# An antibody Fv against a T9SS sorting domain protein, mutation by mutation

Our target comes from a T9SS type A sorting domain-containing protein of a Flavobacteriales bacterium: MLKRSQDNVTLKLKQTERFLLYRVSGSAARPLRFDLINLDGKKVRSIDLLYGNEFVIPVLGLEKGEYLYAFNSIKGLLQTGVITL

Our starting antibody has these heavy and light variable domains: VH: EVQLVESGGDLVKPGGSLKLSCAASGFTFSSDHMSWVRQTPDKRLEWVATIRSDGSKKYYPDTVKGRFTISRDNAKNTLYLQMSSLKSEDTAMYYCTRWYRTSKLIILQFAYWGQGTSVTVSS VL: NIMMTQSPSSLAVSAGEKVTMNCKSSQSLSYYNGNKNLVAWYQQKPGQSPKLLIYWASNRFSGVPDRFTGSGSGTDFTLTISSVQTEDLAVYYCHQLDDDGQHTFGGGTKLEIK

Predicted complex (target, then binder):
Amino acid sequence: MLKRSQDNVTLKLKQTERFLLYRVSGSAARPLRFDLINLDGKKVRSIDLLYGNEFVIPVLGLEKGEYLYAFNSIKGLLQTGVITL
Amino acid sequence: EVQLVESGGDLVKPGGSLKLSCAASGFTFSSDHMSWVRQTPDKRLEWVATIRSDGSKKYYPDTVKGRFTISRDNAKNTLYLQMSSLKSEDTAMYYCTRWYRTSKLIILQFAYWGQGTSVTVSS
Amino acid sequence: NIMMTQSPSSLAVSAGEKVTMNCKSSQSLSYYNGNKNLVAWYQQKPGQSPKLLIYWASNRFSGVPDRFTGSGSGTDFTLTISSVQTEDLAVYYCHQLDDDGQHTFGGGTKLEIK
Repeated sequence: MLKRSQDNVTLKLKQTERFLLYRVSGSAARPLRFDLINLDGKKVRSIDLLYGNEFVIPVLGLEKGEYLYAFNSIKGLLQTGVITL
Repeated sequence: EVQLVESGGDLVKPGGSLKLSCAASGFTFSSDHMSWVRQTPDKRLEWVATIRSDGSKKYYPDTVKGRFTISRDNAKNTLYLQMSSLKSEDTAMYYCTRWYRTSKLIILQFAYWGQGTSVTVSS
Repeated sequence: NIMMTQSPSSLAVSAGEKVTMNCKSSQSLSYYNGNKNLVAWYQQKPGQSPKLLIYWASNRFSGVPDRFTGSGSGTDFTLTISSVQTEDLAVYYCHQLDDDGQHTFGGGTKLEIK
């Protein structure tokens, strides 16, 4: 299981038709990076979070379906999961 | 339990054709991307094809593109590899492979492997 | 396509020793260069099919003992076995999946136990 490693981070996701809103709780080594990856392995969205606890990822124009997300710190992968757009 | 059983490997002359099958059980085949990976006699591993769960996209390396076609029959839980214009370099053990997928984790790499079926291309 | 070069091609160690083997990619696989470190390590024991050990460069797959550790990013990736067991006799392969859906493997590192 990837979450709840040495960096204690809780990720809350809210999804709209146009955006993913992520809120980060807890602490982790910065910078943090969120990637959205389609099931062929292509990174379709990426955002760096140097400071702050919230970020917004535009998803309008992406194909409907399942995506893999990856939430990384400089120490490596913190969490990954599946979302459906 | 997940099972992947390959069949159809044979001795074939250069320029010939062969169709491999992989019978899958123990999981929802229609939900998973599937791949073929081969191991040549010098023990090198080479990926040869990937197909999406619904068959909508197929990927190949340049070494087999145009000669090999991956396909699937989700009603029969079977993966196929149609090989044509076979070369001696295609001699290998061919493995059927499956990614890893749960509701919370997808690993896009080869988590499950069959036992393989042997293809020999020789004059 | 991205090439993966493994070193050494073979090594022999005594049980209980620490082993390190390397894999180098021809292009950066760095998270920060638009890639995502989709590097895996596989173990193939004699007469068996390969088995997944490590995914995303550093995560152990289910059931993999703690002595196996993957690390690295960018071009340089390492598999470490902290205390080699006799059952670890195998060939080890690194592997990557790129943004174009292409998979490539390293040439393998053969581990022998003295």

Let's look at the site. Target Ile37, Leu68, Ala70, Leu77 and Val82 form a hydrophobic surface on the strands, bordered by Asp35 and Glu66. Next to it, a target loop presents Leu39, Asp40, Gly41, Lys42 and Lys43.

Every structure and outcome here is computed, and none comes from an assay. I call antibody residues heavy or light and number them sequentially along each chain. Each variant is built from and compared with the best design so far, the incumbent.

## Heavy Lys57Leu and light Tyr32Asp

Heavy Lys57Leu with light Tyr32Asp ranks far lower. The lysine grazes target Asp40, and the tyrosine rests against target Arg33. An aspartate might seem a natural partner for arginine, but the variant has no reliable pose in which to check.

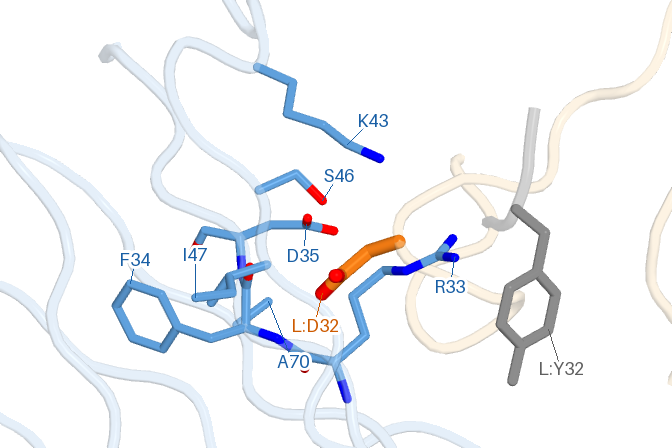
Light Tyr32Asp is overlaid on the earlier pose near target Arg33, with the old side chain gray, the new orange and target residues blue. Throughout, dashed lines are the polar contacts of just the one model drawn; the description keeps to bonds found in a majority of the models.

## Light Asn37Tyr and Gly101Ala

Light Asn37Tyr with light Gly101Ala is predicted to strengthen binding, and we keep both. The asparagine has no stable contact, whereas tyrosine hydrogen-bonds to target Asp35 and covers Ile37, Ala70 and Leu77. A ring tipped with a hydroxyl plausibly suits this hydrophobic patch with its polar rim. Light position 101 only brushes target Asp40 either way, though the pairing leaves the credit unassigned.

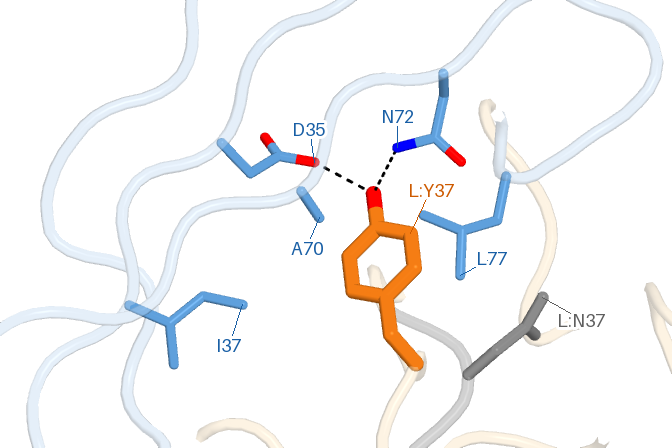
Light Asn37Tyr appears with target Asp35, Ile37, Ala70 and Leu77, the old binder overlaid on the new pose.

## Light Lys36Pro and Ala57Val

With light Lys36Pro and Ala57Val, computed binding goes up, so both join the incumbent. Neither position touches the target steadily, just before or after the change, and the contacts don't explain the gain.

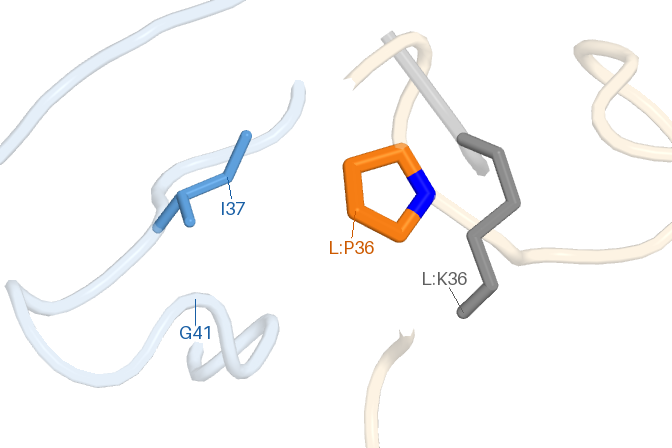
Light Lys36Pro is shown with target Ile37 and Gly41.

## Heavy Leu108Val and light Trp56Tyr

Heavy Leu108Val plus light Trp56Tyr is predicted to be strongly deleterious. The leucine lies against target Leu39 and Leu68, while the tryptophan spans target Leu68, Ala70, Leu77 and Thr80. Both replacements are smaller and may leave gaps, but the variant cannot be placed reliably.

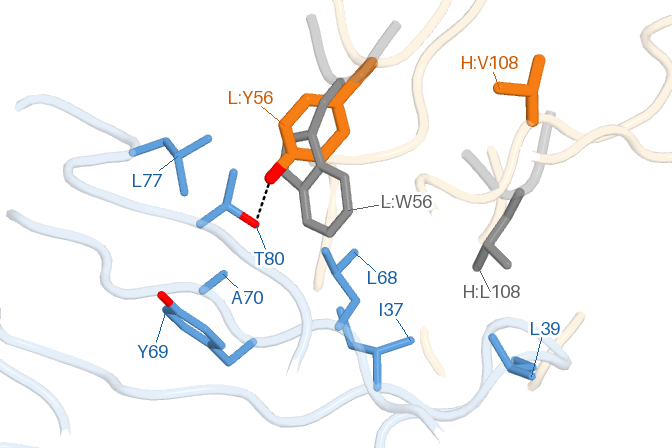
Light Trp56Tyr and heavy Leu108Val appear with target Leu39, Leu68, Ala70 and Leu77.

## Heavy Leu105Thr and Leu108Tyr

Heavy Leu105Thr and Leu108Tyr together rank far lower. Threonine, like its predecessor, only skims the target. Tyrosine keeps target Leu39 and Leu68, adds Ile37 and Gly41, and hydrogen-bonds to the Asn38 backbone. But heavy Ile106 loses target Leu39 and Glu66, and light Tyr37 loses target Leu77. Perhaps the larger ring displaces its neighbours.

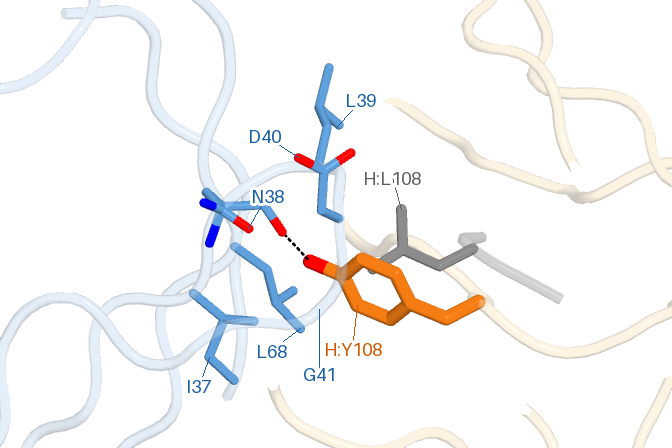
Heavy Leu108Tyr is drawn with target Ile37, Asn38, Leu39 and Leu68.

## Light Leu38His

Computed binding drops sharply with light Leu38His. The leucine only grazes target Gly41, and the variant yields no dependable pose. So slight a contact explains little, although histidine may be too polar here.

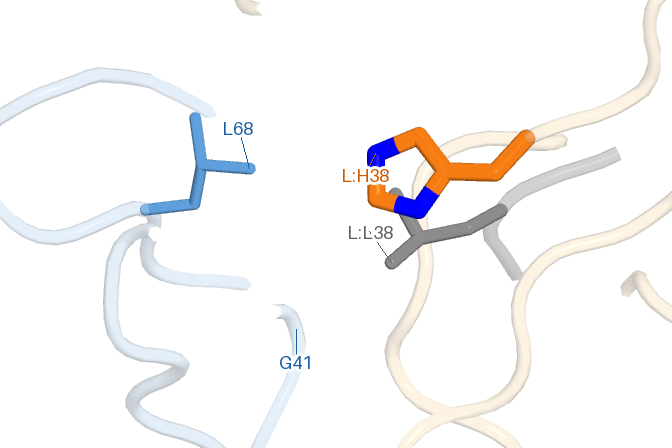
Light Leu38His is shown with target Gly41 and Leu68.

## Heavy Arg101Asn

Heavy Arg101Asn is predicted to weaken binding. Arginine forms a salt bridge with target Glu66, while the short, neutral asparagine merely brushes target Leu39. Despite gains elsewhere, heavy Trp99 also loses target Leu39, and heavy Leu108 loses target Leu68. The charge pair may steady the surrounding packing.

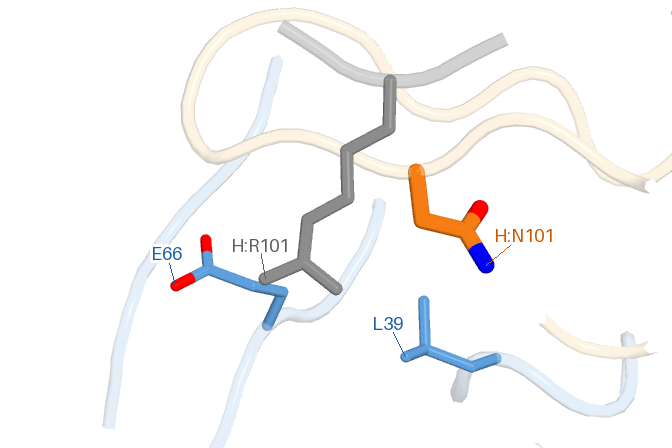
Heavy Arg101Asn appears with target Leu39 and Glu66.

## Light Trp56Ala

Light Trp56Ala ranks far below the incumbent. It removes the ring covering target Leu68, Ala70, Leu77 and Thr80, and no trustworthy pose emerges. This time the tryptophan changes alone, which suggests its broad nonpolar surface matters.

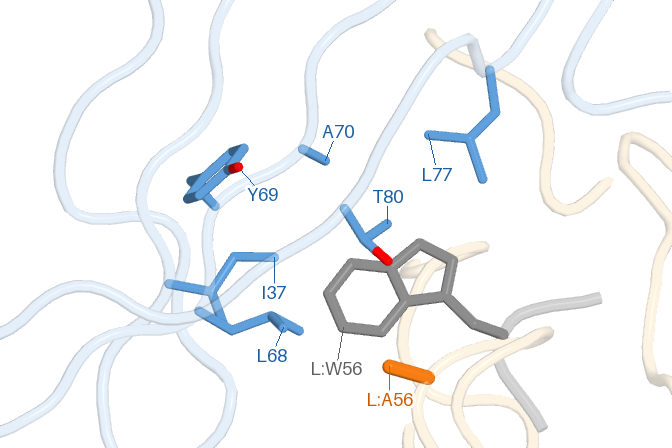
Light Trp56Ala is drawn with target Leu68, Ala70, Leu77 and Thr80.

## Heavy Arg101Tyr and light Asp98Pro

Heavy Arg101Tyr with light Asp98Pro is predicted to weaken binding greatly. Tyrosine cannot replace the salt bridge to target Glu66. The aspartate hardly meets target Gly41, but proline could distort the antibody loop. The pose is uncertain, and either mutation could be responsible.

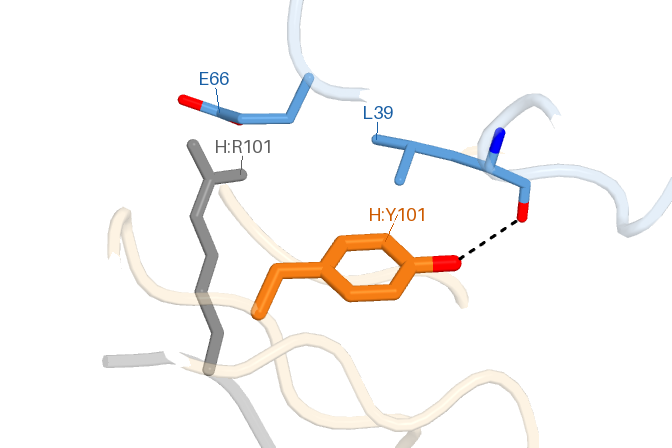
Heavy Arg101Tyr is shown with target Leu39 and Glu66.

## Light Asp99Thr

Light Asp99Thr is predicted to be neutral. Both residues hydrogen-bond to the backbone of target Lys43, so the negative charge seems dispensable. Elsewhere, heavy Tyr59 gains contact and light Tyr31 loses some. We keep the aspartate.

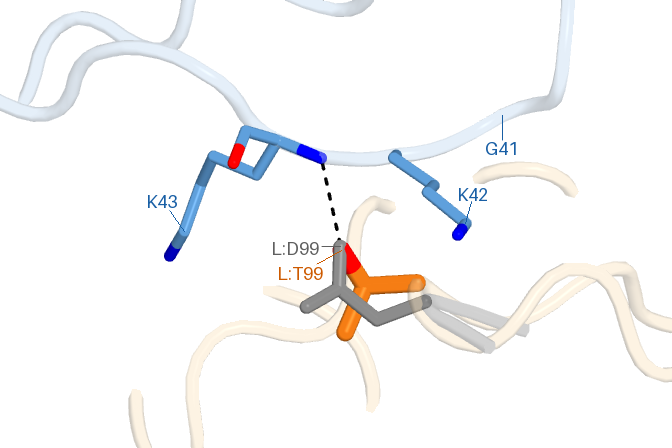
Light Asp99Thr appears with target Gly41, Lys42 and Lys43.

## Heavy Leu105Val and light Leu38Ser

With heavy Leu105Val and light Leu38Ser, computed binding falls steeply. Valine sits more firmly on target Val82, but serine finds no lasting contact. The pose shifts, and heavy His33 and Trp99 both let go of target Leu39, which may outweigh the local gain.

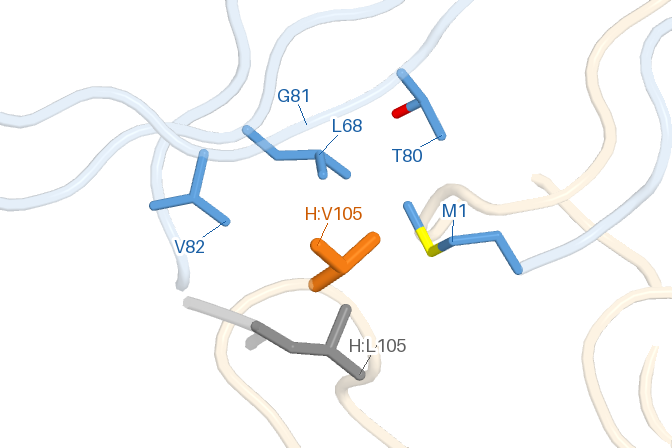
Heavy Leu105Val is drawn with target Leu68, Thr80 and Val82.

## Heavy Tyr59Leu and light Tyr32His

The variant carrying heavy Tyr59Leu and light Tyr32His ranks lower. Leucine, lacking a hydroxyl, gives up the hydrogen bond to target Asp40, and histidine loses the packing against target Pro31 and Ile74. A new salt bridge from heavy Lys57 to target Asp40 apparently cannot compensate.

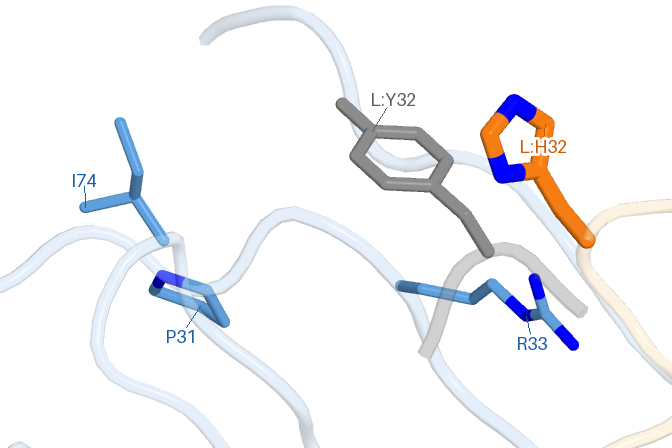
Light Tyr32His is shown with target Pro31, Arg33 and Ile74.

## Light Leu38Phe

Light Leu38Phe is predicted to be beneficial and enters the incumbent. Where leucine just reaches target Gly41, phenylalanine presses against Ile37, Gly41 and Leu68. Light Trp56 gives up target Leu68, while light Tyr32 gains a hydrogen bond to the target Pro31 backbone. Recall histidine and serine at light position 38: together, these variants suggest a preference for a large nonpolar side chain.

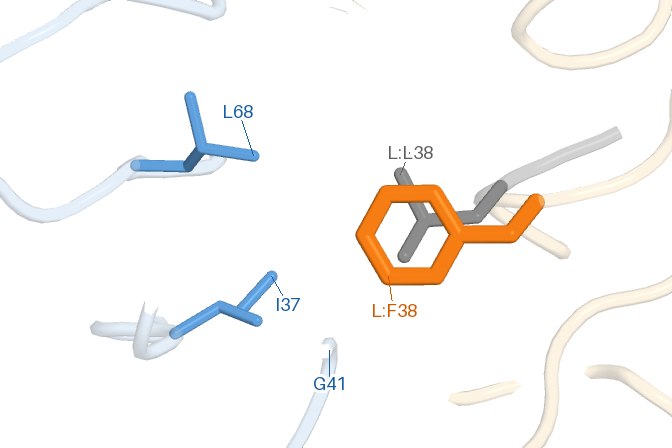
Light Leu38Phe appears with target Ile37, Gly41 and Leu68.

## Light Asp99Gly

Light Asp99Gly leaves computed binding about level, and the incumbent stays. Glycine loses both the packing against target Lys42 and the hydrogen bond to the Lys43 backbone. So even the bond that threonine preserves looks optional.

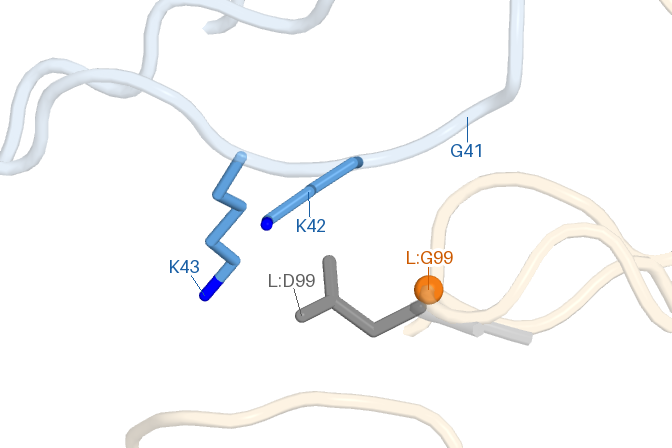
Light Asp99Gly is drawn with target Gly41, Lys42 and Lys43.

## Heavy Ile106Met and light Asp100Glu

Heavy Ile106Met with light Asp100Glu is predicted to be highly deleterious. Methionine retains target Leu39, Glu66 and Val82 and adds Tyr67 and Leu68, while light position 100 has no steady contact either way. Light Tyr32 loses target Pro31, and light Tyr31 loses target Lys43. Those losses may contribute, but the size of the drop remains unexplained.

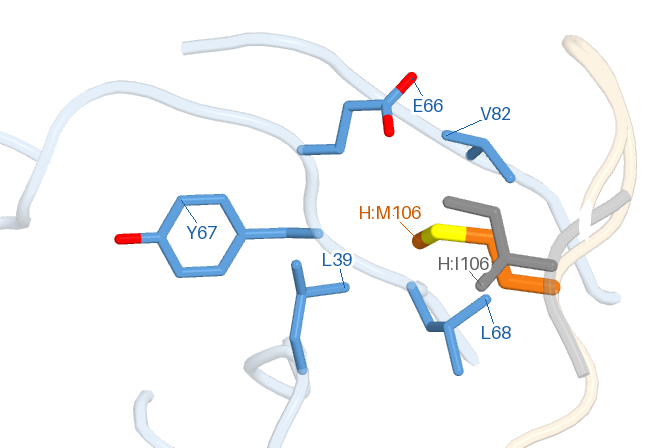
Heavy Ile106Met is shown with target Leu39, Glu66, Tyr67, Leu68 and Val82.

## Heavy Arg101Tyr and light Tyr32Leu

Pair heavy Arg101Tyr with light Tyr32Leu, and the variant ranks much lower. The heavy mutation trades the salt bridge with target Glu66 for packing against Leu39. The light mutation abandons target Pro31, Ser73 and Ile74, leaving a faint touch on Arg33. Either loss could be costly.

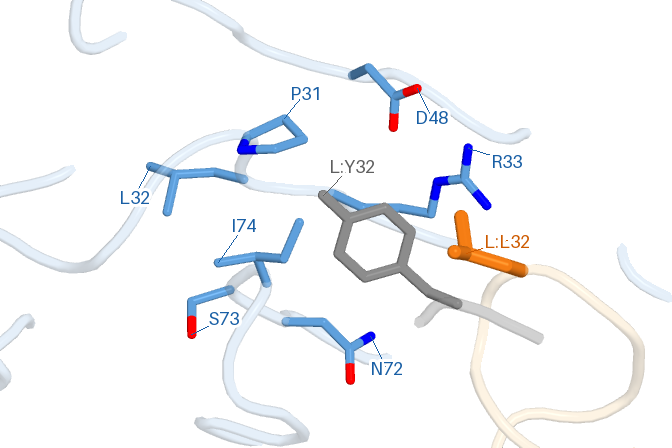
Light Tyr32Leu appears with target Pro31, Arg33, Ser73 and Ile74.

## Light Tyr37Asn and Leu97Phe

Computed binding goes far down with light Tyr37Asn and Leu97Phe. Phenylalanine meets target Asp40 and Gly41 more fully than leucine does. But asparagine loses the tyrosine's hydrophobic packing and its hydrogen bonds to target Asp35 and Asn72, and the pose moves. This fits an important role for light Tyr37 without isolating it.

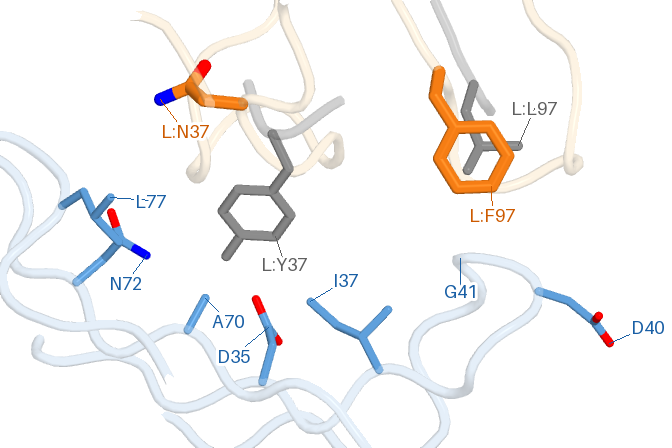
Light Tyr37Asn and Leu97Phe are drawn with target Asp35, Ile37, Asp40, Gly41 and Asn72.

## The final design and what this target wants

Our best design carries light Lys36Pro, Asn37Tyr, Leu38Phe, Ala57Val and Gly101Ala: VH: EVQLVESGGDLVKPGGSLKLSCAASGFTFSSDHMSWVRQTPDKRLEWVATIRSDGSKKYYPDTVKGRFTISRDNAKNTLYLQMSSLKSEDTAMYYCTRWYRTSKLIILQFAYWGQGTSVTVSS VL: NIMMTQSPSSLAVSAGEKVTMNCKSSQSLSYYNGNPYFVAWYQQKPGQSPKLLIYWVSNRFSGVPDRFTGSGSGTDFTLTISSVQTEDLAVYYCHQLDDDAQHTFGGGTKLEIK

It ranks far higher than the start, and its predicted interface is moderately confident.

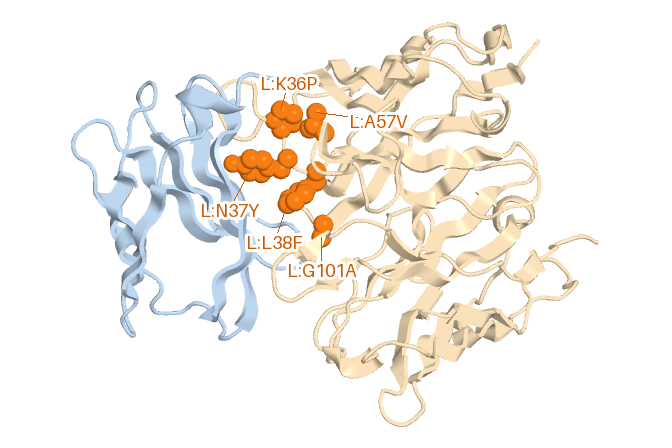
The whole complex shows the target in pale blue, the binder in pale orange and the mutated side chains as orange spheres.

So what should you take away? The predictions favor broad aromatic cover of the target's hydrophobic strands, from light Phe38, light Trp56 and probably light Tyr37, which also reaches the polar rim. They favor a long, positive side chain at heavy position 101, opposite target Glu66.

On weaker evidence, from paired mutations, they favor keeping aliphatic heavy Ile106 and Leu108 around target Leu39, heavy Tyr59 at target Asp40, and light Tyr32 at target Pro31. Light position 99 tolerates threonine or glycine.

The predictions argue against shrinking light Trp56, putting polar residues at light position 38 and removing the charge of heavy Arg101. And be wary of extra contact at one position, because it often comes with losses elsewhere and lower computed binding.